Student: The target is CRISPR-associated endoribonuclease Cas2 1 from Chloroflexus aurantiacus.

Target sequence: MFYLISYDISVDQRRLKIAKLLEGYGQRVLESVFECDLELPAYRQLRQKLNRLIKDEEGDRLRIYRLCASCREQIEIIGDGPPPETSQDIYII

Starting minibinder: SSAALRARLARLEALFENNRQHFEYYTRQSKRLKKLIKTGSVSSKSKKYKLLEKKFRAKVAKAKIAKHRANMRILQAKIREVKRLLQ

Here is the predicted structure of the unmutated complex.
């Protein structure tokens, strides 16, 4: 499934930790927005790790949007930014 | 069959173009981050972590450049072979 993850975290050290976590699961497309194409087990692991890092008592905010296949094909990019990554294995194509 | 080869060629060319766009983006991003790192000074704790984040992003960008370059080389070879078979 394709997930868009956006966060607003005021503490710089915690924000860097979340960015480092998300780089292991997807691609940064904006300052605080990642795109992640994940199977359900990997998504559950990511969600659990995000829950451990977020401190809602300190005003941390994070949103996850699940996009259907047809919707992600219609992503428009204005300005400089990477296209969505593909999960296609280049060695077997 | 010729139809199967043309379908495979279309998928390979789309994947090559995706990798080419990623390679170009991360090349530009690497240059932007390098400039920001050179002009940044560490005068506070907040600026320290902002600089660390830029350095991390630069490291990621360099890894992405290498990945997409390697993918493009592999895909180019596959595309050449499929085009040869279609002659």
């Amino acid at each position: 499934m394709f997930y868009l993850i956006s966060y607003d975290i005021s503490v710089d050290q915690r924000r860097l930790k979340i960015a480092k976590l998300l780089e292991g699961y997807g691609q940064r497309v904006l300052e605080s927005v990642f795109e992640c194409d994940l199977e359900l087990p990997a998504y559950r692991q990511l969600r659990q790790k995000l829950n451990r890092l977020i401190k809602d008592e300190e005003g941390d905010r994070l949103r996850i949007y699940r996009l259907c296949a047809s919707c992600r094909e219609q992503i428009e990019i204005i300005g400089d930014g990477p296209p969505p990554e593909t999960s296609q294995d280049i060695y077997i194509i | 069959s010729s139809a199967a080869l043309r379908a495979r060629l279309a998928r390979l060319e789309a994947l090559f173009e995706n990798n080419r766009q990623h390679f170009e983006y991360y090349t530009r991003q690497s240059k932007r981050l390098k400039k920001l790192i050179k002009t940044g000074s560490v005068s506070s704790k907040s600026k320290k972590y902002k600089l660390l984040e830029k350095k991390f992003r630069a490291k990621v960008a360099k890894a992405k450049i290498a990945k997409h370059r390697a993918n493009m080389r592999i895909l180019q070879a596959k595309i050449r072979e499929v085009k040869r078979l279609l002659q």

Tutor: All structures and binding effects here are computed predictions, not experimental findings.

Student: Hypothetically, would Glu53Asp with Arg57Gln make this binder worse or better at binding?

Tutor: Neither, by prediction, so the starting sequence remains the working design. The binder's Glu53 forms salt bridges with target Arg15 and Arg28; the shorter Asp keeps only the latter and sits near the target's like-charged Glu31. Binder Gln57 replaces arginine's salt bridge to Glu31 with a hydrogen bond and removes a positive charge beside target Arg28. The gains and losses may cancel.

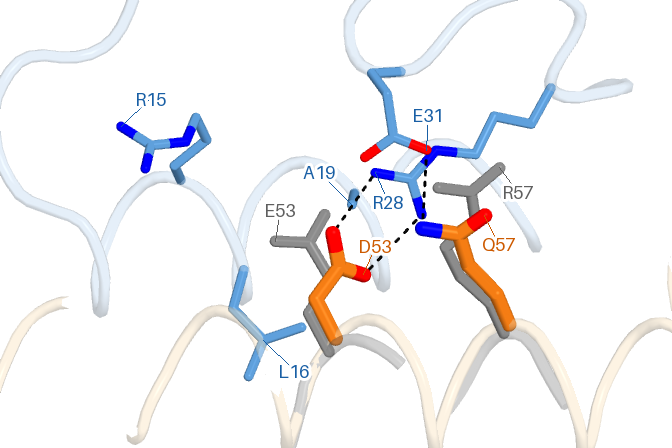
Glu53Asp and Arg57Gln near target Arg15, Arg28 and Glu31, with old side chains gray, new ones orange and target residues blue. Each close-up shows one of several predicted models, with close polar atoms joined by dashes; the text follows the consensus of the predictions, so the two can differ.

Student: Characterise the binding outcome of Tyr25Met, Arg57Glu and Val60Ala together.

Tutor: Predicted binding is greatly impaired, and they are dropped. Beforehand, binder Tyr25 rests on the target's Asp80, Gly81 and Pro82 loop, Arg57 pairs with target Glu31, and Val60 touches target Glu23. The variant cannot be placed reliably, so there are no new contacts to apportion the blame.

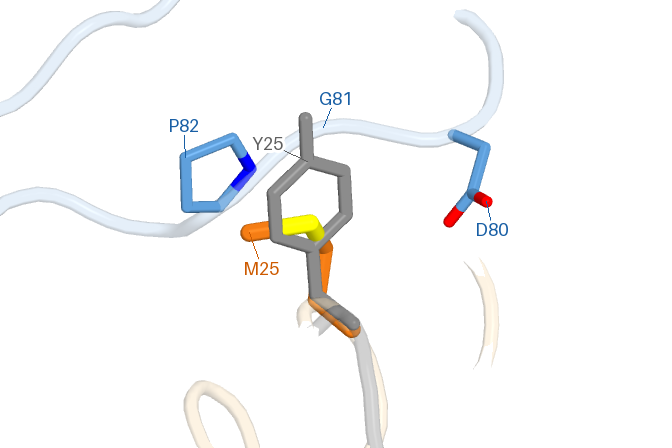
Tyr25Met beside target Asp80, Gly81 and Pro82.

Student: How should Thr39Ala with Phe56Leu rank against the working design?

Tutor: About level in predicted binding, so neither is kept. Binder position 39 has no lasting target contact either way. Phe56, on the binder's second helix, spans target Leu16, Lys20 and Glu23, whereas leucine reaches only Lys20. The ring's wider coverage seems dispensable.

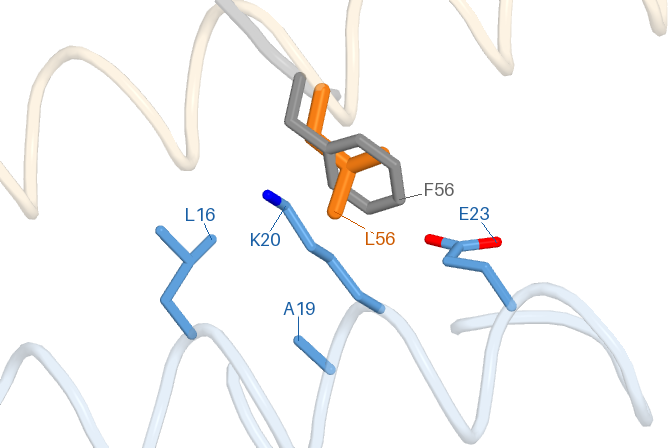
Phe56Leu with target Leu16, Lys20 and Glu23.

Student: Would Glu53Asp alone strengthen the grip?

Tutor: No, modelled binding stays roughly where it was, and the working design stands. Aspartate again gives up target Arg15 while holding Leu16 and Arg28, which suggests that the shorter acid is sufficient here.

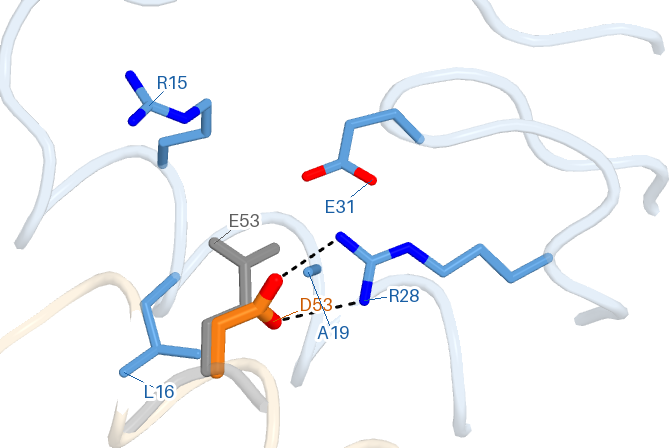
Glu53Asp among target Arg15, Leu16, Arg28 and Glu31.

Student: How would you characterise the impact of Arg57Gln alone on the bound state?

Tutor: It is predicted to be destabilised, so the mutation is set aside. Glutamine still lies against target Arg28, but loses the salt bridge to target Glu31 with no hydrogen bond in its place. Binder Lys54 picks up Glu31, apparently without compensating, while binder Lys50 loses its pairing with target Asp12.

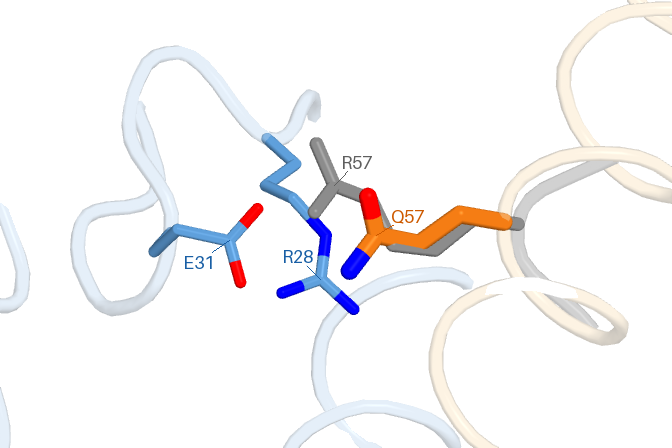
Arg57Gln beside target Arg28 and Glu31.

Student: Would Asn18Trp, Phe56His and Lys78Met make binding worse or better?

Tutor: Neither, as computed, and none is retained. Tryptophan preserves asparagine's hydrogen bond to the target's Pro84 backbone and adds contact with Thr86. Histidine touches only target Lys20, and methionine forfeits lysine's hydrogen bond to the target's Ile93 backbone. Opposing effects could be hidden in this combination.

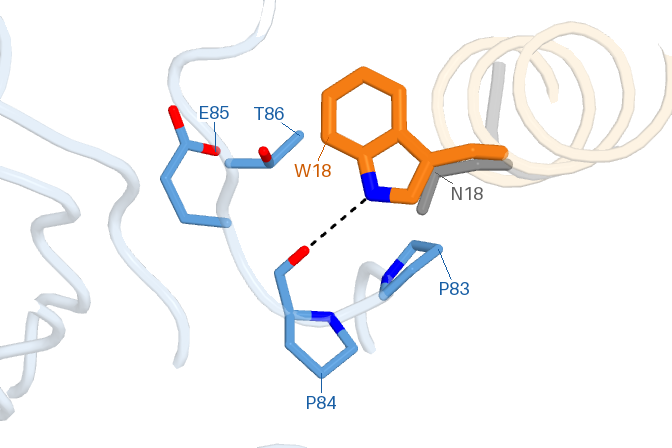
Asn18Trp along target Pro83 to Thr86.

Student: What is the binding outcome of His22Asn?

Tutor: Essentially unchanged in the prediction, so histidine stays. At this position on the binder's first helix, asparagine keeps the hydrogen bond to target Gln27 and still leans on Pro83. It loses the bond to the Pro83 backbone and the contact with target Glu85, seemingly at little cost.

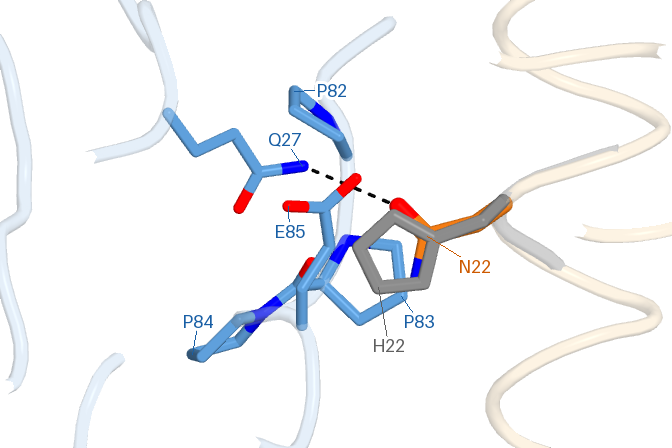
His22Asn with target Gln27, Pro83 and Glu85.

Student: Where does Tyr49Asn with Lys78Ile rank?

Tutor: Above the working design in predicted binding, so both are carried forward. Binder Tyr49 covers target Asp12 and Gln13, while asparagine meets only Asp12. Isoleucine loses lysine's backbone bond to target Ile93 and finds no consistent partner, although binder Arg8 now nestles against Ile93. These mostly lost contacts don't explain the gain, and neither mutation can be credited alone.

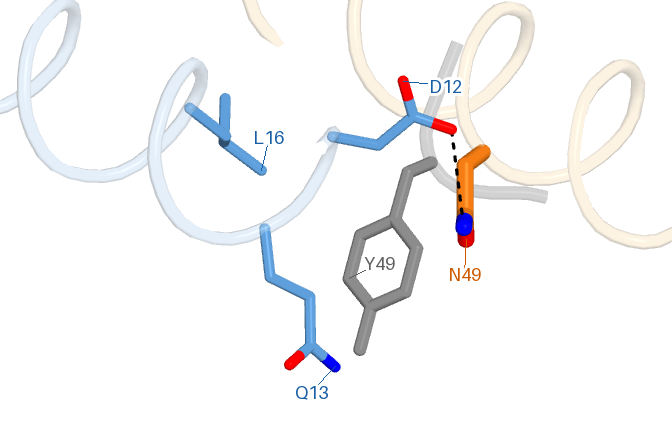
Tyr49Asn near target Asp12, Gln13 and Leu16.

Student: Would Tyr25Asn with Arg57Tyr tighten the binder's hold?

Tutor: No, the pair is expected to weaken it and is discarded. Asparagine retains only Pro82 of the target loop that binder Tyr25 covers, while tyrosine at 57 lies against target Arg28 as arginine did. Reduced loop coverage is a plausible cause, though this trial doesn't isolate it.

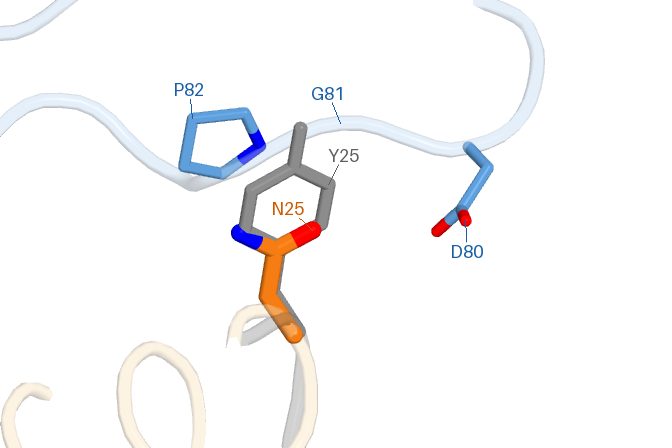
Tyr25Asn beside target Asp80, Gly81 and Pro82.

Student: How do Tyr25Gly and Val60Lys affect the bound state?

Tutor: They destabilise it severely in the model, so the working design stands. Glycine removes the ring that lies on the target's Asp80 to Pro82 loop, and lysine replaces a compact contact with target Glu23. Glycine may also loosen the binder's helix, but no dependable bound arrangement emerges to inspect.

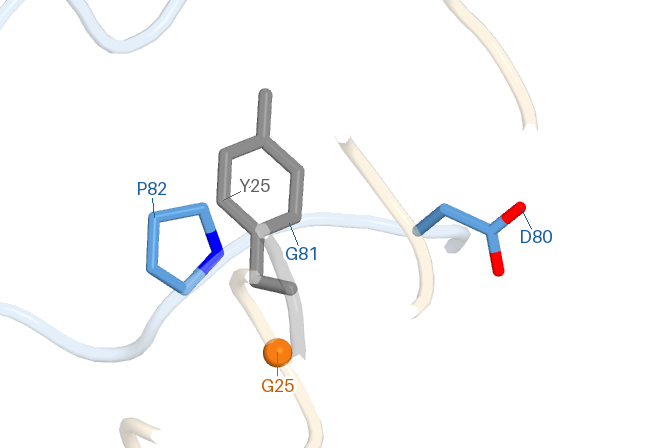
Tyr25Gly beside target Asp80, Gly81 and Pro82.

Student: Hypothetically, is binding worse or better with Arg57Asp and Val60Ala?

Tutor: Worse, by prediction, and both are dropped. Aspartate turns the like-charge encounter with target Arg28 into a salt bridge, and alanine still touches target Glu23, so the local contacts don't explain it. Elsewhere, binder Leu15 and Lys50 lose target Thr86 and Asp12 respectively, which may contribute. A new charge pair need not improve the whole interface.

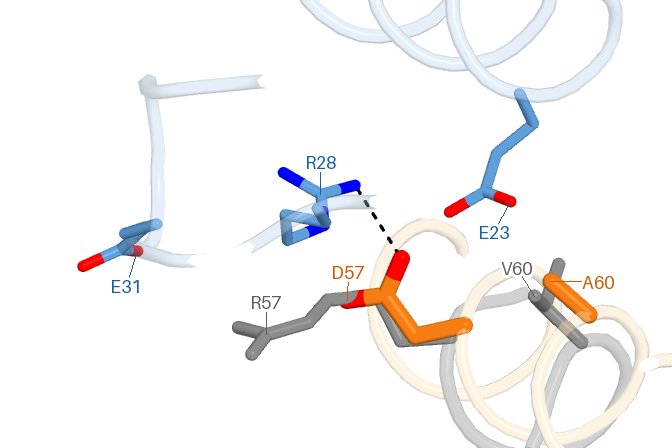
Arg57Asp and Val60Ala with target Glu23, Arg28 and Glu31.

Student: Characterise the outcome of Tyr25Asn, Tyr26Trp and Glu53Asp.

Tutor: Computed binding is heavily impaired, so none is kept. Binder Asn25 loses target Asp80, and Trp26 touches target Gln27 and Pro82 but lacks tyrosine's hydrogen bond to Gln27. Binder Asp53 trades target Arg15 for Arg28. Since Glu53Asp alone was neutral in the starting design, suspicion falls on the tyrosine replacements.

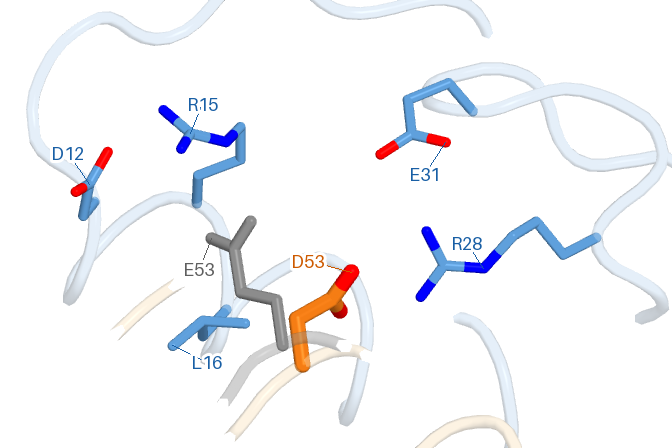
Glu53Asp among target Asp12, Arg15, Leu16, Arg28 and Glu31.

Student: How does Arg57Gln rank when made in the current working design?

Tutor: Slightly above it in predicted binding, so it is carried forward. Here binder Arg57 already lacks its salt bridge to target Glu31, yet still sits by the positive target Arg28. Glutamine keeps that packing without the charge and hydrogen-bonds to Glu31, which also pairs with binder Lys54. Having less to lose and a bond to gain may explain why a mutation that hurt earlier now helps.

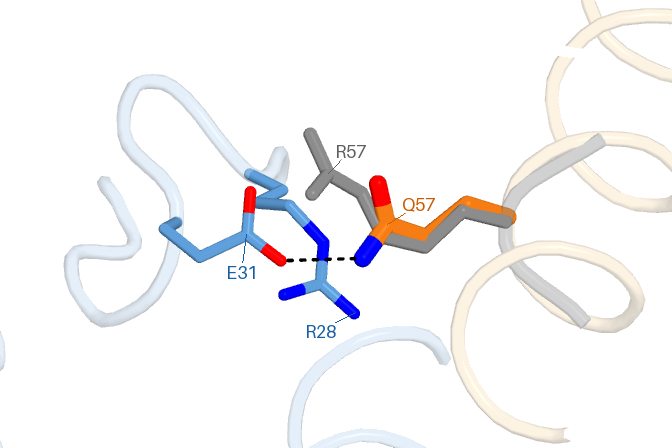
Arg57Gln beside target Arg28 and Glu31.

Student: Would His22Tyr strengthen the grip?

Tutor: No, it weakens the modelled grip and is rejected. Tyrosine bonds to the target backbone at Pro83 and Pro84 but loses histidine's hydrogen bond to Gln27. Binder Asn18, Gln21 and Lys64 also lose their links to target Pro84, Pro83 and Glu85 respectively, suggesting that the larger ring disturbs its neighbours.

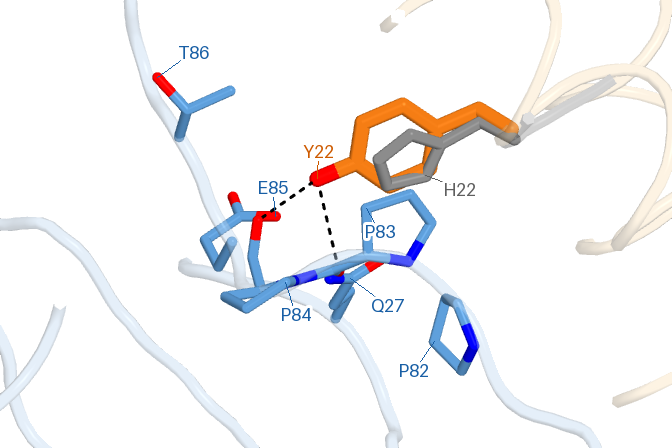
His22Tyr with target Gln27 and Pro82 to Thr86.

Student: What do His22Asn, Glu53Asp and Ile78Lys together do to the bound state?

Tutor: They are predicted to stabilise it slightly, and all join the working design. Binder Asn22 keeps the hydrogen bonds to target Gln27 and the Pro83 backbone. Asp53 switches from target Arg15 to Arg28 and escapes the like-charged Asp12, while the restored Lys78 regains the target's Ile93 backbone. Binder His68 also gains a bond to target Glu85. Any of these might contribute.

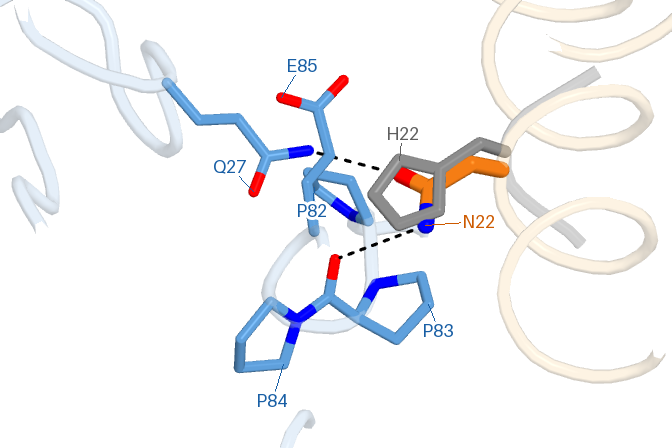
His22Asn with target Gln27, Pro83 and Glu85.

Student: Would Val42Thr, Asn49Tyr and Leu52Lys make binding worse or better?

Tutor: Neither, in the prediction, so they are left out. Binder loop position 42 has no regular target partner, and position 52 only grazes target Leu16 with either residue. Tyr49 adds packing and a hydrogen bond to target Gln13 without evident benefit.

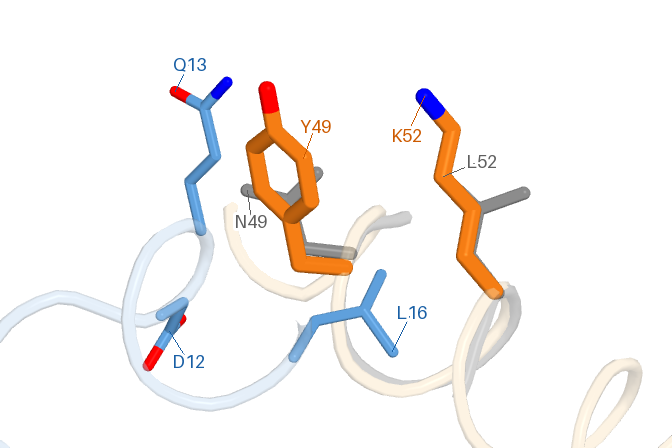
Asn49Tyr and Leu52Lys near target Asp12, Gln13 and Leu16.

Student: Which design comes out best overall?

Tutor: The one carrying His22Asn, Tyr49Asn, Glu53Asp and Arg57Gln. Its predicted binding is far better than the starting design's, with moderate confidence in the modelled interface.

Final sequence: SSAALRARLARLEALFENNRQNFEYYTRQSKRLKKLIKTGSVSSKSKKNKLLDKKFQAKVAKAKIAKHRANMRILQAKIREVKRLLQ

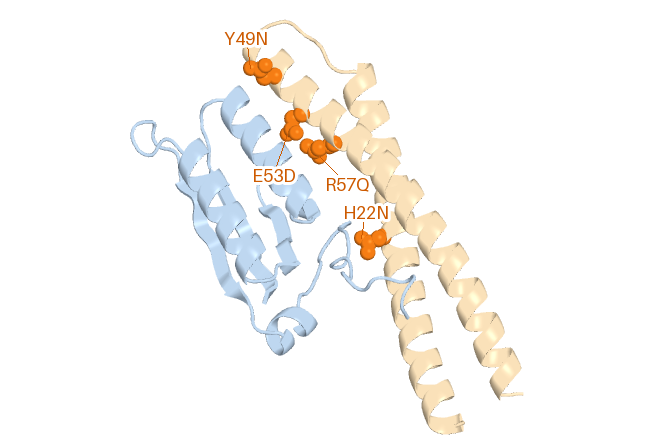
The final complex, with the target pale blue, the binder pale orange and side chains that differ from the start as orange spheres.

Student: What does this target want from a binder?

Tutor: On the binder's first helix, the predictions favor Tyr25 lying across the target's Asp80 to Pro82 loop, with arginines at 28 and 32 pairing with Asp80. They also favor hydrogen bonds to target Gln27 from Tyr26 and a modestly sized polar residue at 22. The binder's hydrophobic Leu12, Leu15, Ile74 and Leu75 cover the target's tail from Thr86 to Ile93.

On the second helix, they favor an acid at 53 for the target's arginines, and Lys64 and His68 for target Glu85. Glutamine suits position 57 where it can hydrogen-bond to target Glu31. Binder positions 49, 56 and 78 appear more tolerant.

They argue against tyrosine at binder position 22 and against replacing Tyr25, replacing Val60 or putting an acid at 57, although those last three changes appear only alongside other mutations, so their separate costs are uncertain.